A minibinder for a VOC domain protein from Massilia

Our target is a VOC domain-containing protein from the bacterium Massilia, or possibly one domain of it. The site is built around a pair of largely hydrophobic strand segments, bordered by loops and a short stretch of helix. Structures and effects here are all computed rather than measured, with each effect drawn from a comparison of predicted interfaces.

The target sequence is: MFPSQPNPLCARKNIVSNQKQRPDIKSDKLVVIFIPVRKGMMKEMKTFYGDVLSFTIYGSEFLVNNIENIRGQLQYSEITIDIAKNSLFQFNIESNFPEYCISLRQQGVVFNLLAMTPGGYMAEIMDPCNNSILIGCDSFENNGNVDISDWNEYRRY

Our starting binder, 63 residues long, is: MTVEEFVERMERNAEAFRDIFPDDDVEATLTVRRDGGGVTLTLDLEAKKSKLPLSNNLVLRED

At the outset, the binder's first helix lies along target residues Lys29 to Phe34 and reaches Ile70. Its third strand runs beside target residues Ser87 to Asn92, making backbone hydrogen bonds. Mutations are always in the binder, and we compare each mutant with the incumbent, the best design up to that point.

We begin with T31E and G38Y, which together are predicted to stabilize the complex. These positions lie in the binder's first and second strands, and neither holds a steady contact with the target before or after. The binder shifts its pose, but the contacts do not explain the gain. We carry both mutations forward.

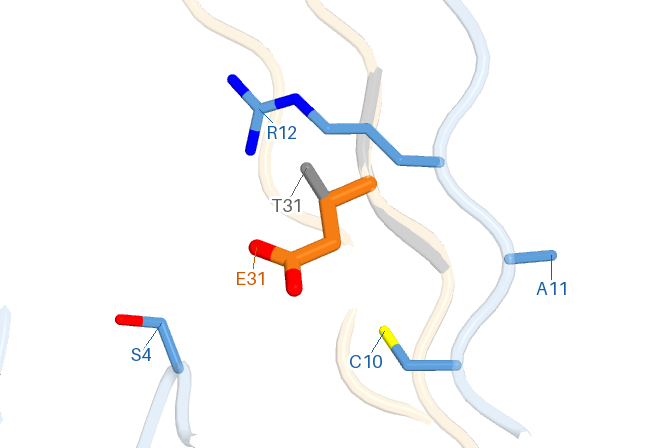
T31E near target Ser4, Cys10, Ala11 and Arg12, with the old side chain in gray, the new one in orange and target residues in blue. Throughout, dashed lines are the polar contacts of just the one model drawn; the discussion ignores those that don't recur across predictions.

The pair A28L and T29Y is expected to reduce affinity sharply. Both sit in the first strand, and neither engages the target steadily in either form. Yet the pose moves: binder Arg9 loses its hydrogen bond to the backbone of target Leu30, and binder Asn13 and Pro53 slip off target Val32 and Asn92. Despite new contacts elsewhere, the bulkier side chains may be unsettling the interface indirectly.

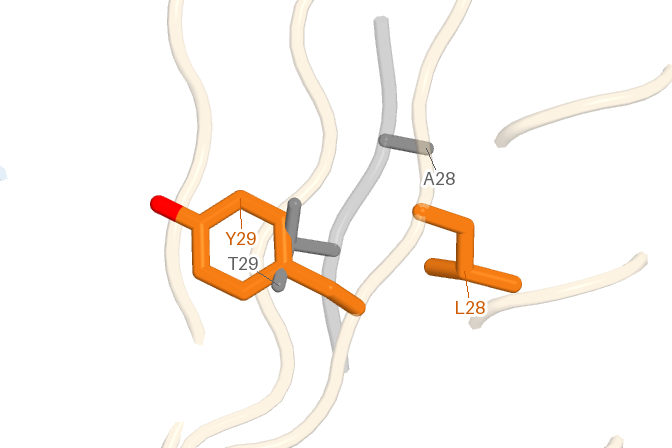
A28L and T29Y, with no target residue near enough to be drawn.

With R9Q and F17Q, the complex is predicted to be strongly destabilized. In the incumbent's helix, Arg9 forms a salt bridge with target Asp28, hydrogen bonds to the Leu30 backbone and rests on Val32 and Phe34. Binder Phe17 packs against target Val31 and Ile70. Glutamine offers neither the charge nor the hydrophobic ring, and the mutant has no reliable placement. Either loss could be responsible.

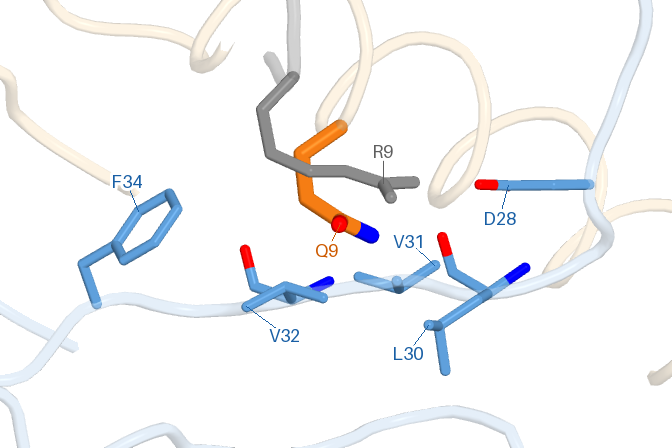
R9Q beside target Asp28, Leu30, Val32 and Phe34.

R12N with V32P leaves expected affinity about where it was. The binder's helical Arg12 only grazes target Asp28 and Leu30, and asparagine makes no lasting contact, nor does either residue at position 32 in the first strand. As the pose shifts, binder Arg9 loses several contacts, while Glu15 pairs with target Lys29 and Tyr38 reaches target Ile79. Gains and losses may cancel, and we keep the incumbent.

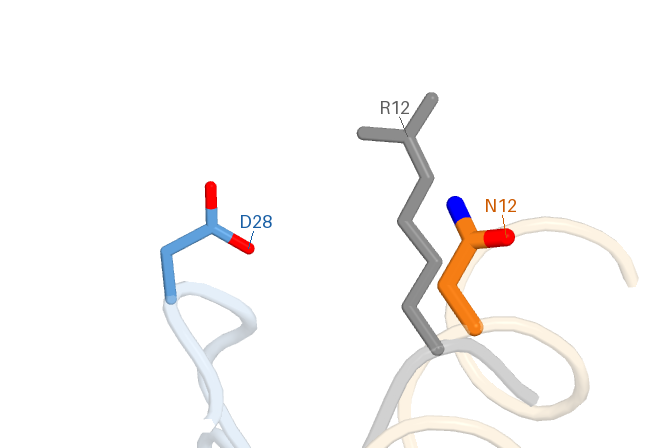
R12N next to target Asp28.

Combining A16G and F21A is predicted to destabilize the complex severely. Binder Ala16 packs from the helix against target Lys29 and Leu30, and Phe21, in the following loop, covers target Ile70. Both mutations remove hydrophobic surface, and glycine also tends to loosen a helix. Either could explain why this mutant finds no convincing pose.

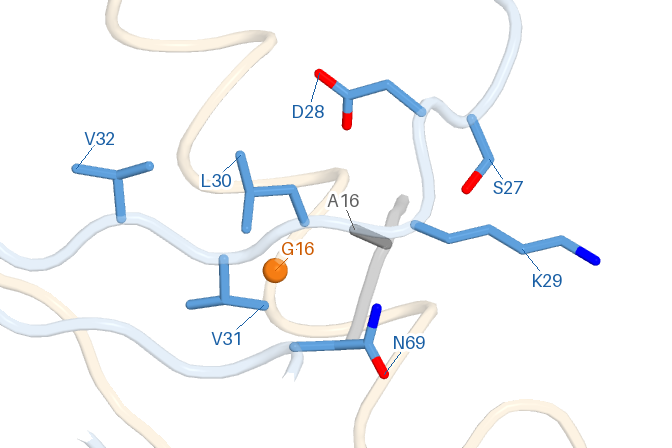
A16G alongside target Lys29, Leu30 and Val31.

For F6H and L54F, we expect a steep reduction in affinity. The binder's helical Phe6 lies against target Phe34, while Leu54, in the third strand, fits against target Ile33 and Phe89. Histidine is more polar, and phenylalanine may be too bulky for the leucine's space. With no dependable model of the mutant complex, both remain guesses.

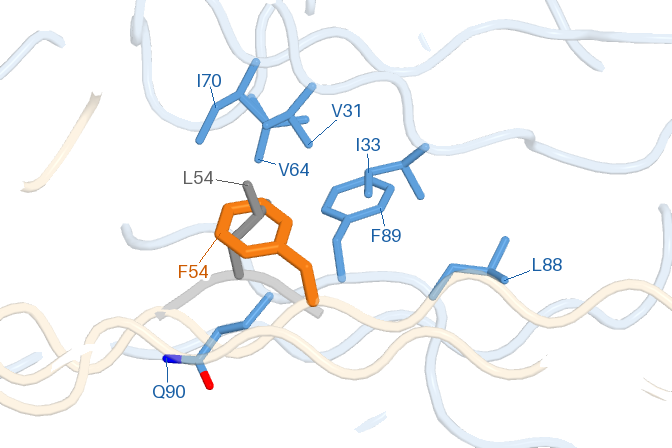
L54F among target Ile33, Ile70, Leu88 and Phe89.

Next come L43F and P53M, which are expected to enhance affinity. Position 43, in the second strand, has no steady target contact either way. In the third strand, Pro53 packed on target Gln90 and Asn92; methionine packs on Phe89 and Gln90 and forms a backbone hydrogen bond with Gln90. Proline has no amide hydrogen to donate, so replacing it plausibly helps the strands pair, although Phe43 may contribute too.

The pose shifts as well. Binder Tyr38 meets target Ile79, and binder Lys51 packs on Asn92 and forms a salt bridge with Asp138, while Phe6 and Arg9 give up contacts. This mutant becomes the incumbent.

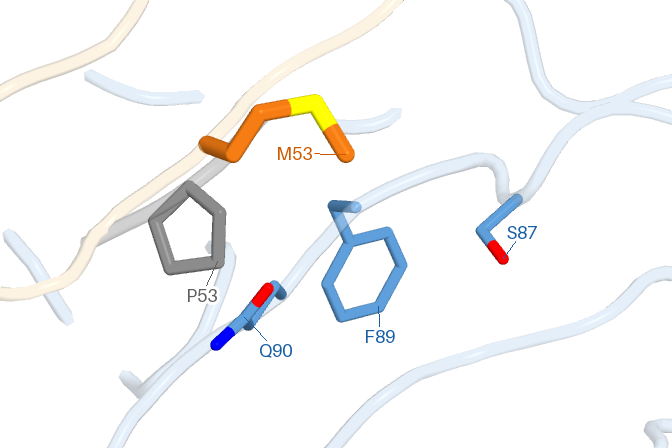
P53M beside target Ser87, Phe89 and Gln90.

M10I and K51R are predicted to leave stability essentially unchanged. Isoleucine drops the faint contact between the binder's helical Met10 and target Phe34. In the third strand, arginine preserves the lysine's packing on target Asn92 and its salt bridge with Asp138, as we might expect when the charge is conserved. The incumbent stays.

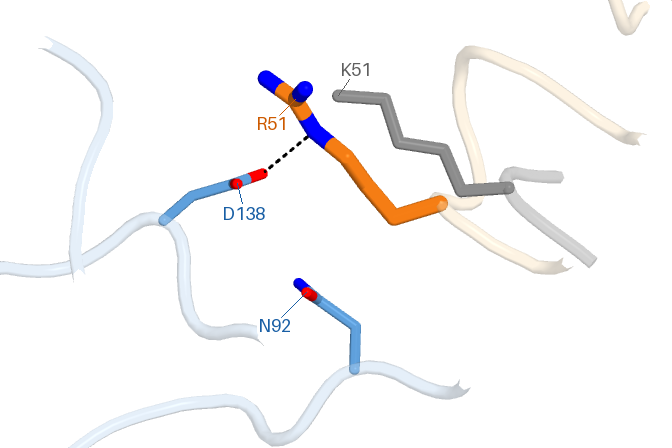
K51R with target Asn92 and Asp138.

A large drop in affinity is expected from P22N and S50F. Both are binder loop positions: Pro22 has no steady target contact, and Ser50 just brushes target Asn92. The mutant cannot be placed with confidence, and these sparse contacts do not tell us why. Proline may hold its loop in shape, or phenylalanine may crowd the interface.

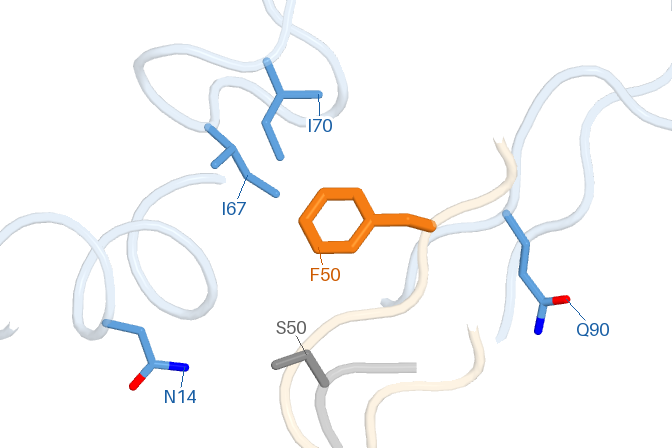
S50F near target Asn14, Ile67, Ile70 and Gln90.

D19E with L45M has little predicted effect on affinity. The binder's helical Asp19 packs against target Lys29 and forms a salt bridge with it; the longer glutamate instead sits near the like charge of target Asp28. In the second strand, methionine skims target Val31 just as leucine did. Binder Ile20 also leaves target Ile70. The salt bridge appears dispensable, but we adopt neither mutation.

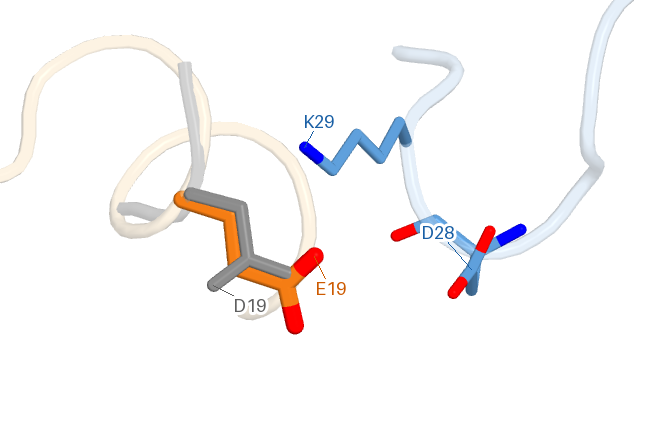
D19E beside target Asp28 and Lys29.

Changing the third strand with N56V and N57S is predicted to destabilize the complex greatly. Binder Asn56 hydrogen bonds to the backbone of target Val32 and Phe34; valine packs on Ile33 and Phe34, but its side chain cannot make those bonds. Binder Asn57 packs on target Ala84 and hydrogen bonds to Asn86, which the shorter serine hardly reaches. The pose moves, and binder Ile20, Tyr38 and Leu52 lose hydrophobic contacts. The asparagines may help hold the strand in position.

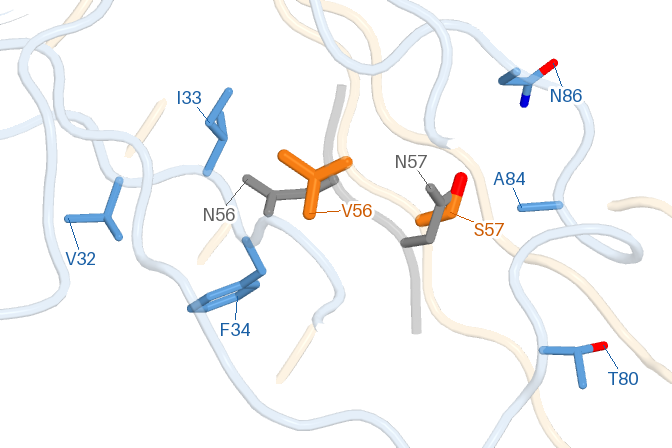
N56V and N57S with target Val32, Ile33, Phe34, Ala84 and Asn86.

The mutant carrying F21Q and Y38F is expected to have much lower affinity. Glutamine puts a polar group where binder Phe21 covered target Ile70. Phenylalanine keeps the ring with which binder Tyr38 packs on target Ile79 and Ile83, losing only the hydroxyl. No trustworthy pose emerges. The more drastic change at position 21 is the likelier cause, though it is not isolated.

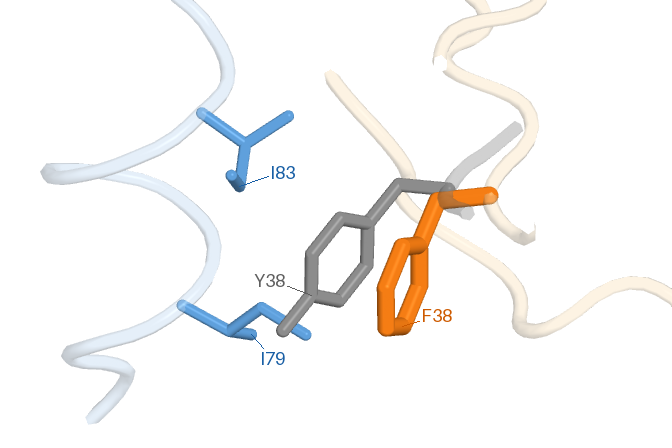
Y38F beside target Ile79 and Ile83.

R9Y and F21K are predicted to destabilize the complex heavily. In this incumbent, binder Arg9 has only a glancing contact with target Phe34, while Phe21 still rests on target Ile70, a poor partner for a charged lysine. Again the binder has no clear placement. Alanine, glutamine and lysine at position 21 all accompany large predicted losses, suggesting a need for hydrophobic bulk, although each comes with another mutation.

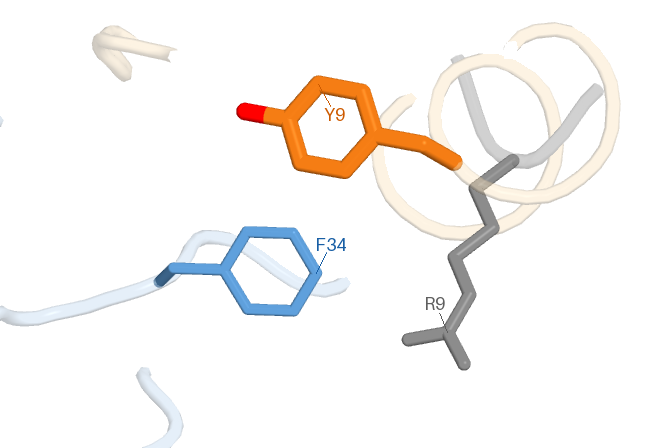
R9Y next to target Phe34.

With P22H and L52Y, expected affinity falls a long way. Binder Leu52, in the third strand, nestles against target Ile67 and Phe91, where a larger tyrosine with its hydroxyl may fit badly. Binder Pro22 has no steady target contact, but this is another replacement for it that comes without a credible pose, so loop shape could also matter.

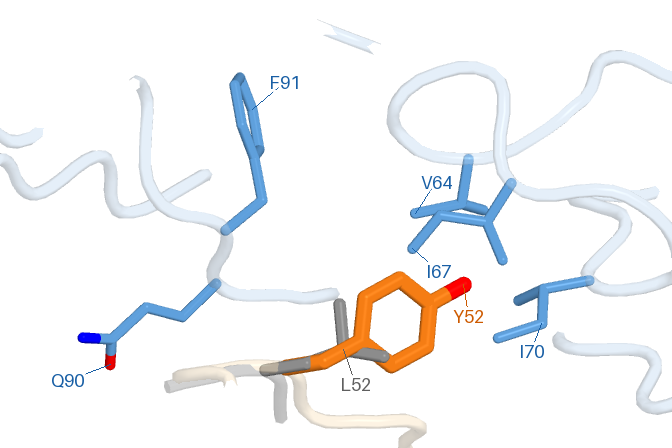
L52Y among target Val64, Ile67, Ile70 and Phe91.

T40V and S50E make no appreciable difference to predicted stability. In the second strand, threonine lightly touches target Ile83 and Ala84, and valine only Ile83. At binder position 50, glutamate trades serine's faint contact with target Asn92 for a salt bridge with target Arg22. Meanwhile binder Met53 loses its packing on target Phe89 and Gln90, possibly offsetting the gains. We retain the incumbent.

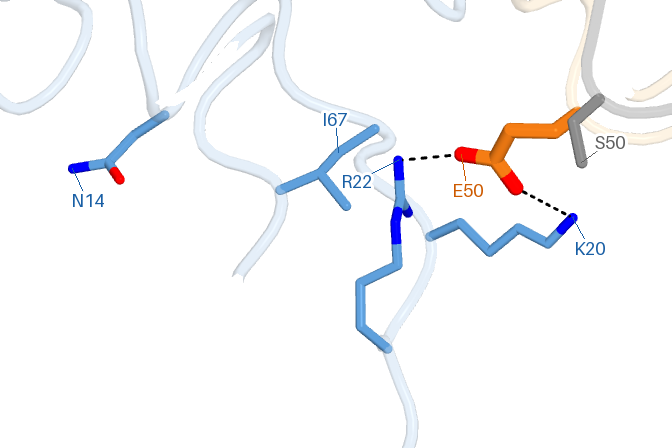
S50E near target Lys20, Arg22 and Ile67.

For D44L and K51A, expected affinity is much the same as the incumbent's. Leucine gives up the slight contact between Asp44, in the binder's second strand, and target Asn86. Alanine at position 51 still packs on target Asn92 but loses the salt bridge with Asp138, and binder Asp19 parts from target Lys29. Those charge pairs seem to add little, though new hydrogen bonds from binder Ser55 to the target backbone may compensate. Neither mutation is kept.

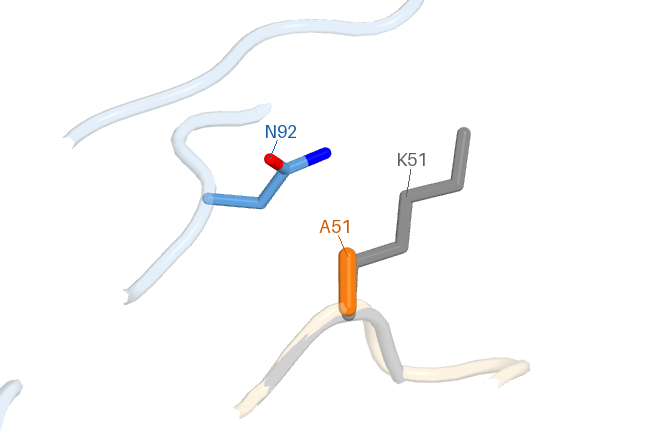
K51A beside target Asn92.

S55N together with N57R is predicted to destabilize the complex markedly. Asparagine at binder position 55 keeps the backbone pairing and packing with target Leu88 but loses serine's hydrogen bond to Asn86. Arginine at 57 packs on target Ala84 and Asn86 and bonds to the backbone of Asn86 and Ser87. Even so, the pose shifts and binder Tyr38 leaves target Ile79, as it did in the mutant with serine at 57. This stretch may need polar side chains of just the original size.

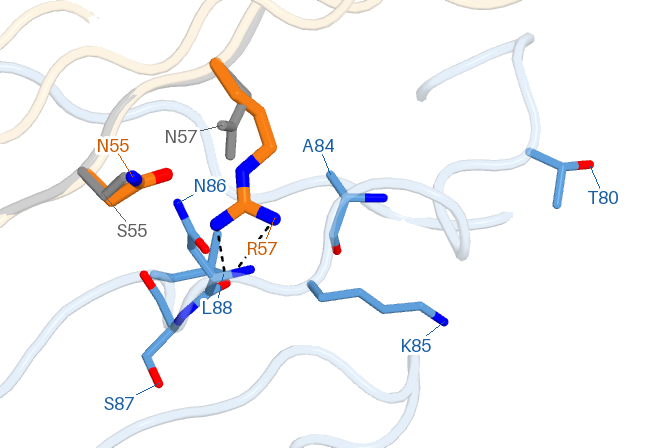
S55N and N57R with target Ala84, Asn86, Ser87 and Leu88.

K51L and M53E are expected to reduce affinity substantially. Leucine at binder position 51 loses the salt bridge with target Asp138 and only grazes Leu9, Arg12, Lys13 and Asn92. Glutamate at 53 keeps the backbone hydrogen bond with target Gln90 but not methionine's packing on Phe89 and Gln90. The pose shifts, pulling binder Leu52 off target Phe91 and Ile20 off Ile70. Since alanine at 51 was tolerated, I suspect the charge at 53 beside hydrophobic Phe89, though leucine may play a part.

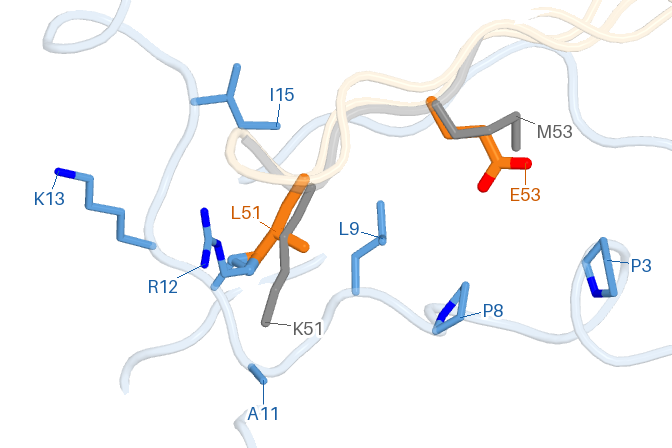
K51L and M53E with target Leu9, Arg12, Lys13 and Ile15.

The best design overall carries T31E, G38Y, L43F and P53M. Its interface is modelled with confidence, and it is predicted to form a far more stable complex than the starting binder.

Its sequence is: MTVEEFVERMERNAEAFRDIFPDDDVEATLEVRRDGGYVTLTFDLEAKKSKLMLSNNLVLRED

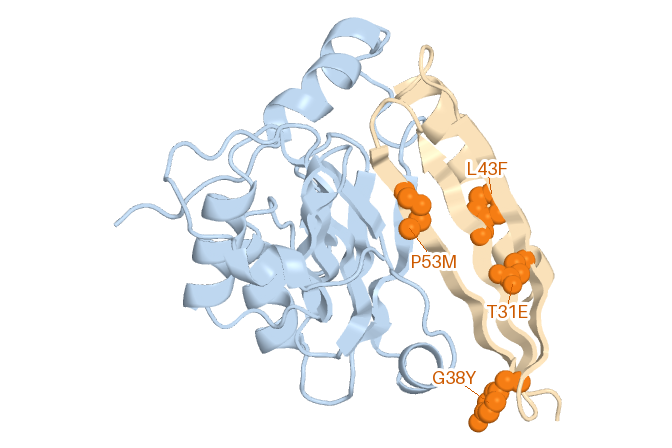
The final complex, with the target in pale blue, the binder in pale orange and the side chains that differ from the start as orange spheres.

So what does this target want? Bearing in mind that the mutations all came in pairs, the predictions favor a binder strand that pairs with target Leu88 and Gln90, with methionine rather than proline or glutamate at position 53. On either side, they favor leucine over aromatic rings, with binder Leu52 against target Ile67 and Phe91, and Leu54 against Ile33 and Ile70. Then come compact polar residues: binder Ser55 and Asn57 bonding to target Asn86, and Asn56 to the backbone of Val32 and Phe34.

Around that strand, the predictions favor hydrophobic cover, with binder Ala16 on target Lys29 and Leu30, Phe17 on Val31, Phe21 on Ile70, and Tyr38 on Ile79 and Ile83. Salt bridges to target Lys29 and Asp138 look optional. The changes to avoid appear to be shrinking Phe21 or making it polar, replacing Pro22, resizing the polar residues at 55 to 57, and adding bulk at binder positions 28 and 29 together.